Scientist: The target is PH domain-containing protein DDB_G0287875 from Dictyostelium discoideum, or a portion of it: SKGKSGWLLRKRPGRYDKLYSVSKADKYLRLYENEDTDNDPLYELSLENSIIELKQDLHLQLTLGNSERYIFTHESESEIVSWAQELQATMN

The starting binder is a nanobody, numbered sequentially rather than by an antibody scheme: AVQLQASGGGFVQPGGSLRLSCAASGFTFKSYEMGWFRQAPGKEREFVSTISSSGSDIDYADSVKGRFTISRDNSKNTVYLQMNSLRAEDTATYYCARWDYRGDAFDIWGQGTQVTVSS

This is the structural model for those sequences.
């Protein structure tokens, strides 16, 4: 696949923030407030030199090339697995 | 060894300012969200502020909003708390801590630094 879009839950102290997430062939993961991707994303995360790890608790840990870290999950196991696969494929 | 060392506390009059620092060692500081907490004698430890690994996402307790500013310098492995317009009720031992997403808890704590606001 050359991209994926969908909701992810970002883990923060004491909460999850729901973000509409878009991955494209340009090797960025963009995180939006909602599905209206014509607006600017809240975050643009470069996947260059990043490390993507799907942990045993089904949290996806994304460590960027500058060592900043983001933690994601999803209510569906198959969905978070699919996101891990997509992001890894985008980096390859 | 993983360590957090808080410093910068002291005695200050109401309305004054202090800047706290928390130096981290023994772990990849810039990958972790960090927080400040405080505890006054006879009270439970309370949340003050958190800052994400990039510094882009910040939370404050309502009691300190507009007066305190958390920041971080990832090149120096240090998190800061700028405290302005200090009040007697801000008197406490201030602690910095590292957040661990597993368990949603702060797992490493500094020794603390005392802030005393008094006339």
């Amino acid at each position: 696949s050359k991209g994926k879009s969908g909701w992810l839950l970002r883990k923060r102290p004491g909460r999850y923030d729901k973000l509409y997430s878009v991955s494209k062939a340009d090797k960025y993961l963009r995180l939006y407030e909602n599905e209206d991707t014509d607006n600017d994303p809240l975050y643009e995360l470069s996947l260059e030199n990043s490390i993507i790890e799907l942990k045993q608790d089904l949290h996806l840990q994304l460590t960027l090339g500058n060592s900043e870290r983001y933690i994601f999950t999803h209510e569906s196991e198959s969905e978070i697995v699919s996101w891990a696969q997509e992001l890894q494929a985008t980096m390859n | 060894a993983v360590q957090l060392q808080a410093s910068g506390g002291g005695f200050v009059q109401p309305g004054g300012s202090l800047r706290l620092s928390c130096a981290a060692s023994g772990f990849t500081f810039k990958s972790y969200e960090m927080g400040w907490f405080r505890q006054a004698p006879g009270k439970e430890r309370e949340f003050v502020s958190t800052i994400s690994s990039s510094g882009s996402d910040i939370d404050y307790a309502d009691s300190v909003k507009g007066r305190f500013t958390i920041s971080r310098d990832n090149s120096k492995n240090t998190v800061y708390l700028q405290m302005n317009s200090l009040r007697a009720e801000d008197t406490a031992t201030y602690y910095c801590a590292r957040w661990d997403y597993r368990g949603d808890a702060f797992d490493i704590w500094g020794q603390g630094t005392q802030v005393t606001v008094s006339s």

Where does it sit?

Colleague: Across strands and loops that include target R10 to R15, Y43, H59 and N66 to I71. All structures and binding effects here are predicted from computer models, not measured.

Scientist: Each step builds on the best design so far, the reference. Does K30S+S56R raise, lower or preserve binding?

Colleague: It raises predicted binding and becomes the reference. In CDR1, serine largely gives up lysine's packing against target N66 and S67. In CDR2, arginine lies against target Y43, which serine hardly reaches. Either substitution could be responsible.

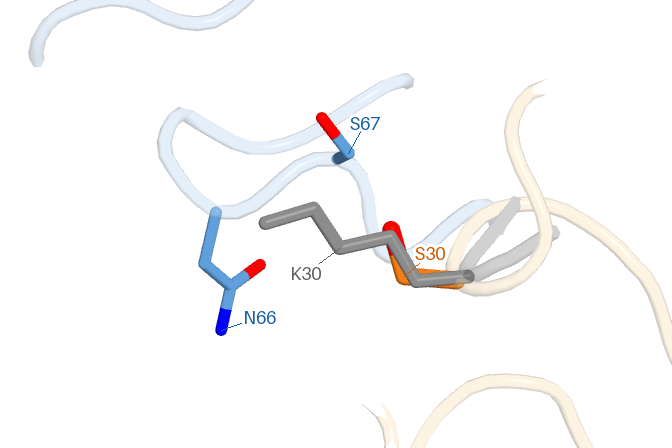
K30S beside target N66 and S67, with the old side chain gray, the new one orange and target residues blue. The close-ups each come from a single predicted structure, whose polar contacts are dashed; a bond that most other predictions lack is treated as absent in the text.

Scientist: Is E33L tolerated without loss of affinity?

Colleague: No, predicted affinity falls sharply. This CDR1 glutamate forms a salt bridge with target R12 and rests against P13. With leucine, no reliable pose emerges, perhaps because the arginine loses a polar partner.

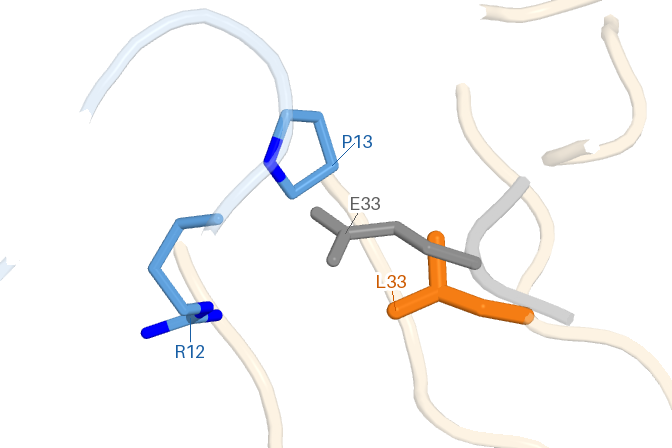
E33L with target R12 and P13.

Scientist: Might S31T+R56S make this a weaker binder?

Colleague: Yes, it is predicted to be much weaker. Threonine in CDR1 touches target S67 and R69 but lacks serine's hydrogen bond to the S67 backbone, while removing the arginine sacrifices packing against target Y43. Either loss may outweigh a new hydrogen bond from binder Y101 to target Q61.

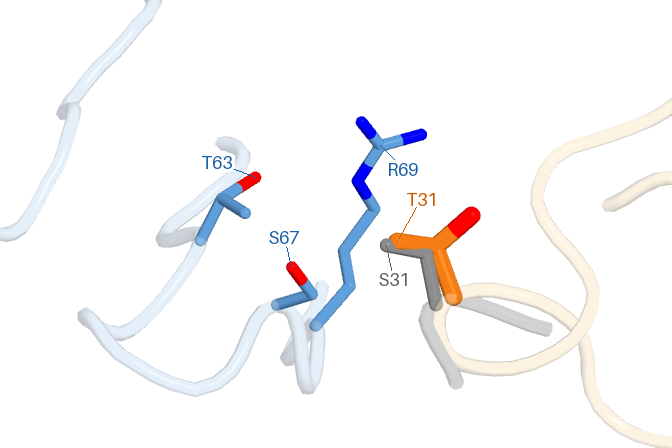
S31T with target T63, S67 and R69.

Scientist: Does E33Q+S52D make the binder stickier?

Colleague: No, about equally sticky in the model, so the reference stays. Glutamine replaces the salt bridge with hydrogen bonds to target R12 and the K11 backbone. In CDR2, aspartate turns a glancing contact into a salt bridge with target R10 and a hydrogen bond to Y43, which binder D57 releases.

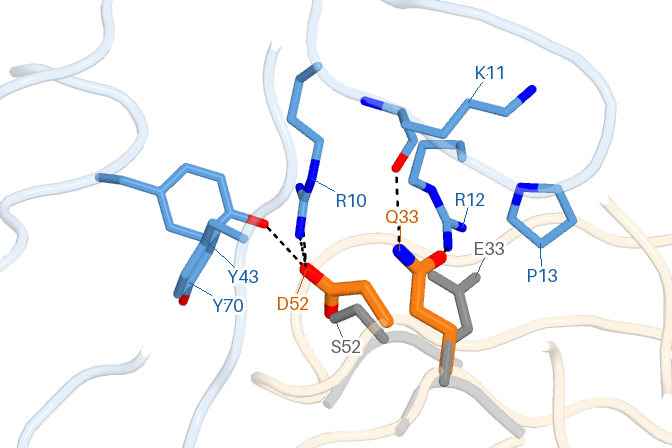
E33Q+S52D with target R10 to P13 and Y43.

Scientist: How would binding shift with T50A+S52D+K65E?

Colleague: It would probably not shift, and the reference holds. The aspartate again engages target R10 and Y43, but alanine in CDR2 loses threonine's contact with target P13. Framework position 65 has no lasting contact either way.

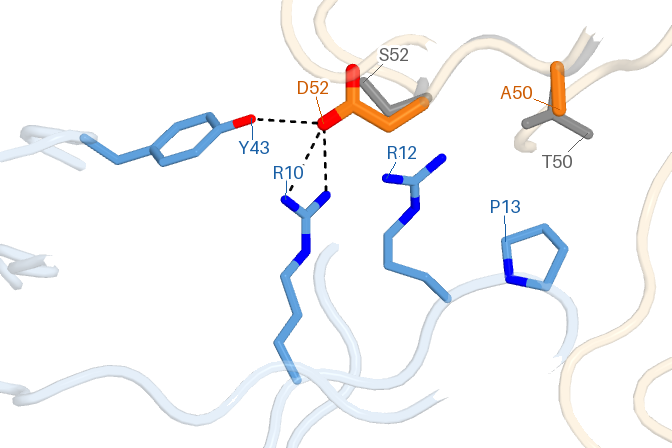
S52D+T50A with target R10, R12, P13 and Y43.

Scientist: Estimate whether S52D alone improves, impairs or maintains binding.

Colleague: It likely improves it slightly, giving a new reference. Where serine only grazes target R10 and R12, the carboxylate pairs with positive R10 and hydrogen-bonds to Y43. Binder S31 also gains a backbone hydrogen bond with target S67, although binder D57 loses its bond to target Y43. The accompanying substitutions in the previous two steps may have masked this small benefit.

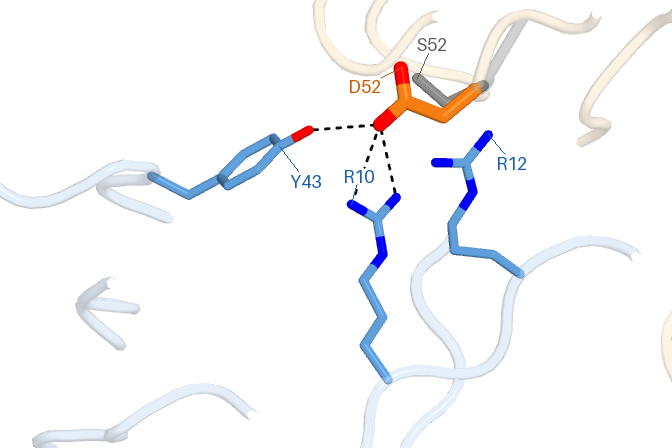
S52D with target R10, R12 and Y43.

Scientist: Does T28Q+W99L+D104W+F106L raise, lower or preserve binding?

Colleague: It greatly lowers predicted binding, leaving no trustworthy pose. In the reference's CDR3, W99 covers target K11 to P13, binder F106 meets target P13, and binder D104 bonds with target K11 and the G14 backbone. Losing those rings and that charge plausibly matters more than changing binder T28 at the interface's edge, but no substitution is isolated.

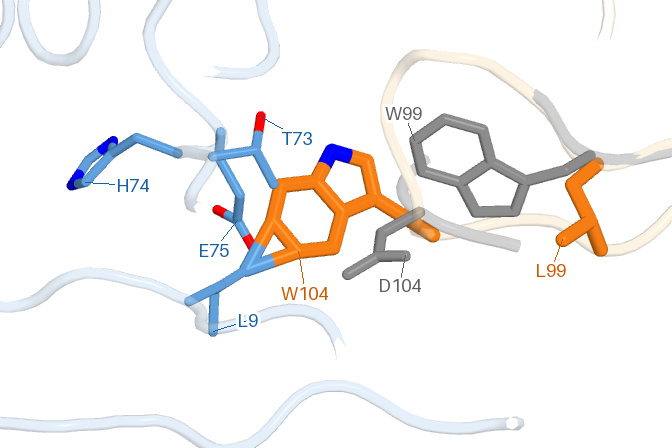
D104W+W99L, with the old binder laid onto the new pose, near target L9, T73, H74 and E75.

Scientist: Is E33Y+W99Y+Y101W tolerated without loss of affinity?

Colleague: Yes, with predicted affinity about unchanged, so it isn't adopted. Binder Y33 trades the salt bridge for packing against target R10, R12 and P13; aromatic rings often suit arginine and proline. Binder Y99 keeps target R12 and P13 but loses K11. Binder W101 retains target H59 and I71 and adds a hydrogen bond to Q61.

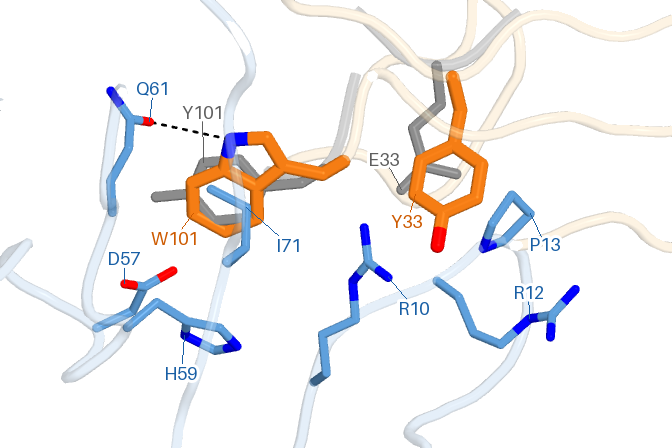
Y101W+E33Y with target R10, R12, P13, H59, Q61 and I71.

Scientist: Would R56W+W99Y+Y101W make it a weaker binder?

Colleague: Not weaker, just equivalent by prediction, so the reference stands. Binder W56 lies against target Y43 as arginine does, but without arginine's hydrogen bond to Y70. Binder Y99 again loses target K11, while binder W101 adds target K55 and Q61. Gains and losses may cancel.

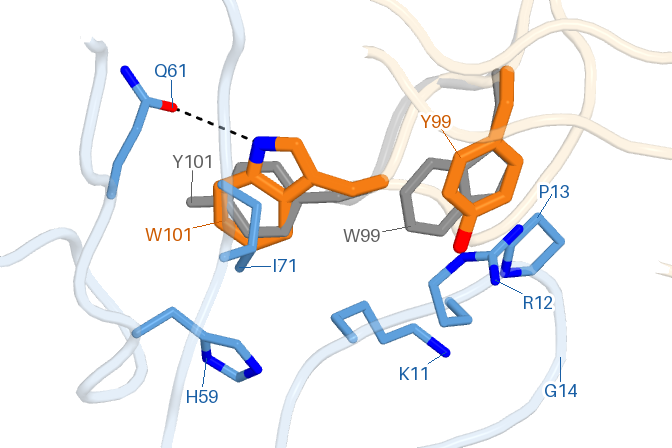
Y101W+W99Y with target K11 to G14, H59, Q61 and I71.

Scientist: Does D52S+R102E make it stickier?

Colleague: No, less sticky in the model. Serine surrenders the salt bridge to target R10 and the hydrogen bond to Y43, undoing an earlier gain. CDR3 position 102 makes no consistent contact with either charge, so contacts can't explain any share it has.

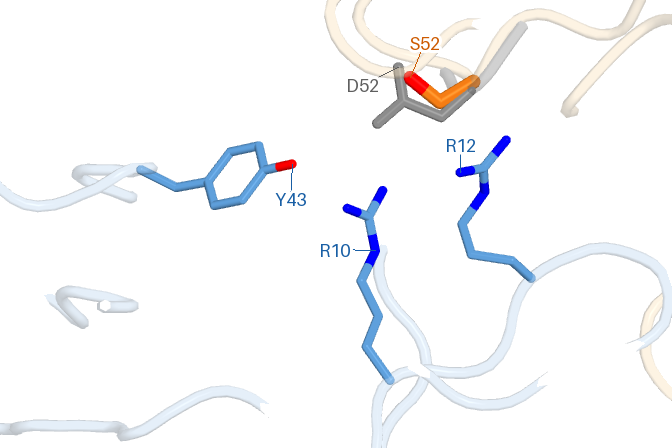
D52S with target R10, R12 and Y43.

Scientist: How would binding shift with E33Q+W99Y+D100E+Y101W+G103D?

Colleague: It would probably strengthen slightly, and this becomes the reference. Binder Q33 exchanges the salt bridge for hydrogen bonds to target R12 and the K11 backbone, and binder Y99 stays against target R12 and P13. The larger ring of binder W101 extends beyond target H59 and I71 to the target's K55 and D57. CDR3 positions 100 and 103 make no lasting contact. The credit belongs to the set.

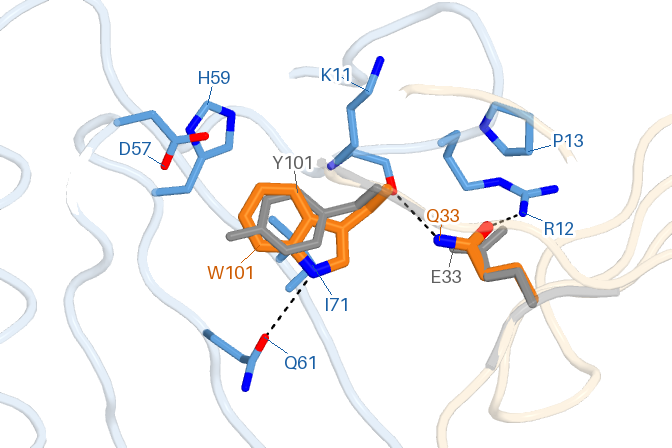
Y101W+E33Q with target K11 to P13, D57, H59 and I71.

Scientist: Estimate whether Q33L+T50D+E100D improves, impairs or maintains binding.

Colleague: It likely maintains it, and isn't carried forward. Leucine loses glutamine's hydrogen bonds but touches target P13, while binder D50 forms a salt bridge with target R12, which threonine only skims. That replacement partner may explain why leucine is tolerated here, unlike earlier. Binder position 100 remains disengaged.

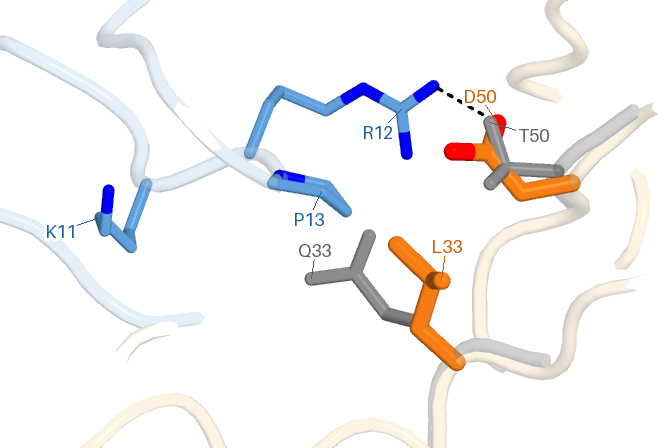
Q33L+T50D with target K11, R12 and P13.

Scientist: Does I58D+W101L+R102Y raise, lower or preserve binding?

Colleague: It lowers predicted binding steeply. Binder L101 keeps target I71 but abandons K55, D57 and H59 for K11 and R12. Binder Y102 removes a positive charge near target K55 and contacts K55, Q61 and I71, apparently without compensating. CDR2 position 58 only brushes target R12 either way. The lost tryptophan is a plausible but unproven cause.

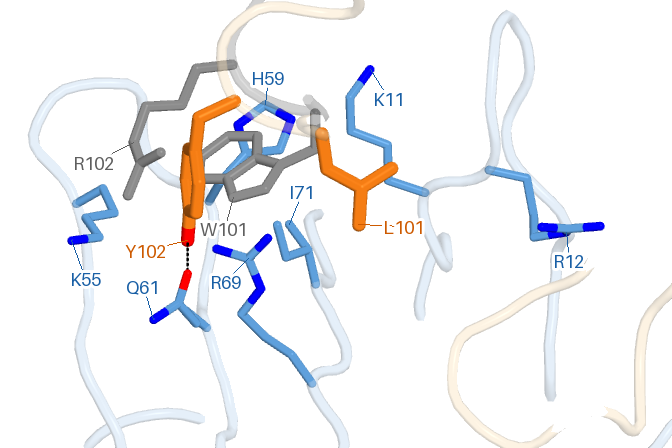
W101L+R102Y with target K11, R12, K55, H59, Q61 and I71.

Scientist: Is T50D+E100Y tolerated without loss of affinity?

Colleague: No, much of the predicted affinity is lost, and the pose is uncertain. Neither original residue makes substantial contact, so contacts don't explain it. T50D is tolerated alongside Q33L+E100D, which suggests that the tyrosine or the combination is responsible.

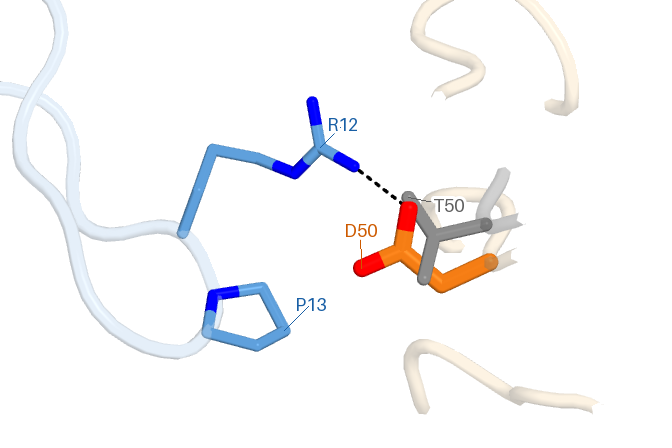
T50D with target R12 and P13.

Scientist: Might R102H make it a weaker binder?

Colleague: Not weaker, just equivalent in the predictions, so the reference stays. Histidine avoids placing arginine's charge near target K55, but scarcely reaches target D57. That repulsion seems to cost little.

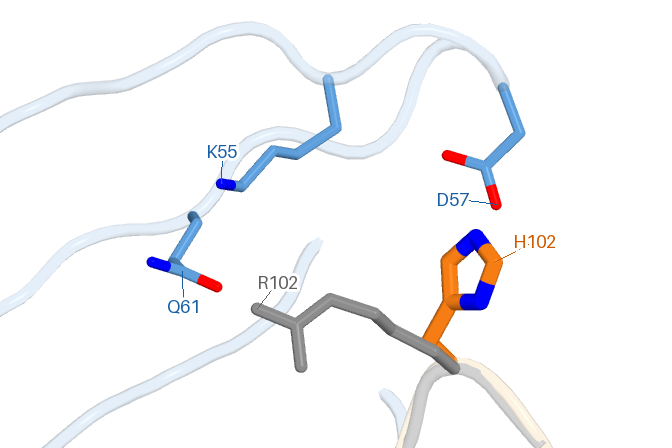
R102H with target K55, D57 and Q61.

Scientist: Which design is best overall?

Colleague: The one carrying K30S+E33Q+S52D+S56R+W99Y+D100E+Y101W+G103D, which has a confidently modelled interface and is predicted to bind far better than the start: AVQLQASGGGFVQPGGSLRLSCAASGFTFSSYQMGWFRQAPGKEREFVSTIDSSGRDIDYADSVKGRFTISRDNSKNTVYLQMNSLRAEDTATYYCARYEWRDDAFDIWGQGTQVTVSS

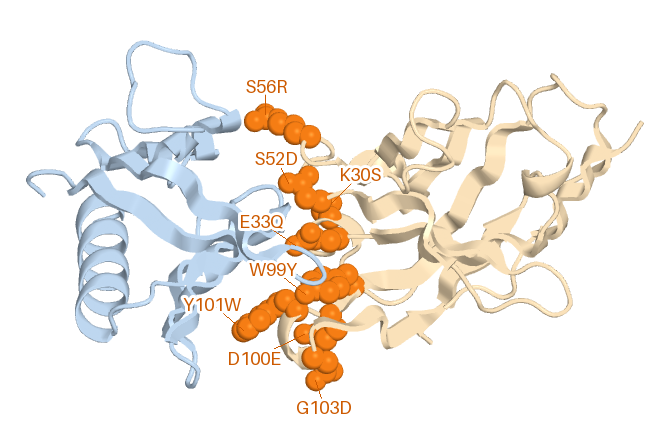
The final complex, target pale blue and binder pale orange, with side chains that differ from the start as orange spheres.

Scientist: What does this target want from a binder?

Colleague: The predictions favor acidic side chains at binder positions 52, 57, 59 and 104, facing target R10, K11, R12 and R15. They favor aromatic rings at binder 99 and 106 against target P13, and at binder 101 against target H59 and I71. Binder S31 bonding to the target S67 backbone and a large side chain at binder 56 against target Y43 also appear useful, though this evidence, like that for the rings, comes from combined substitutions.

Binder position 33 accommodates glutamate, glutamine or tyrosine, each engaging target R12. The predictions discourage leucine there without a replacement partner for that arginine, the pairing T50D+E100Y, and stripping CDR3 of its contacting rings and aspartate.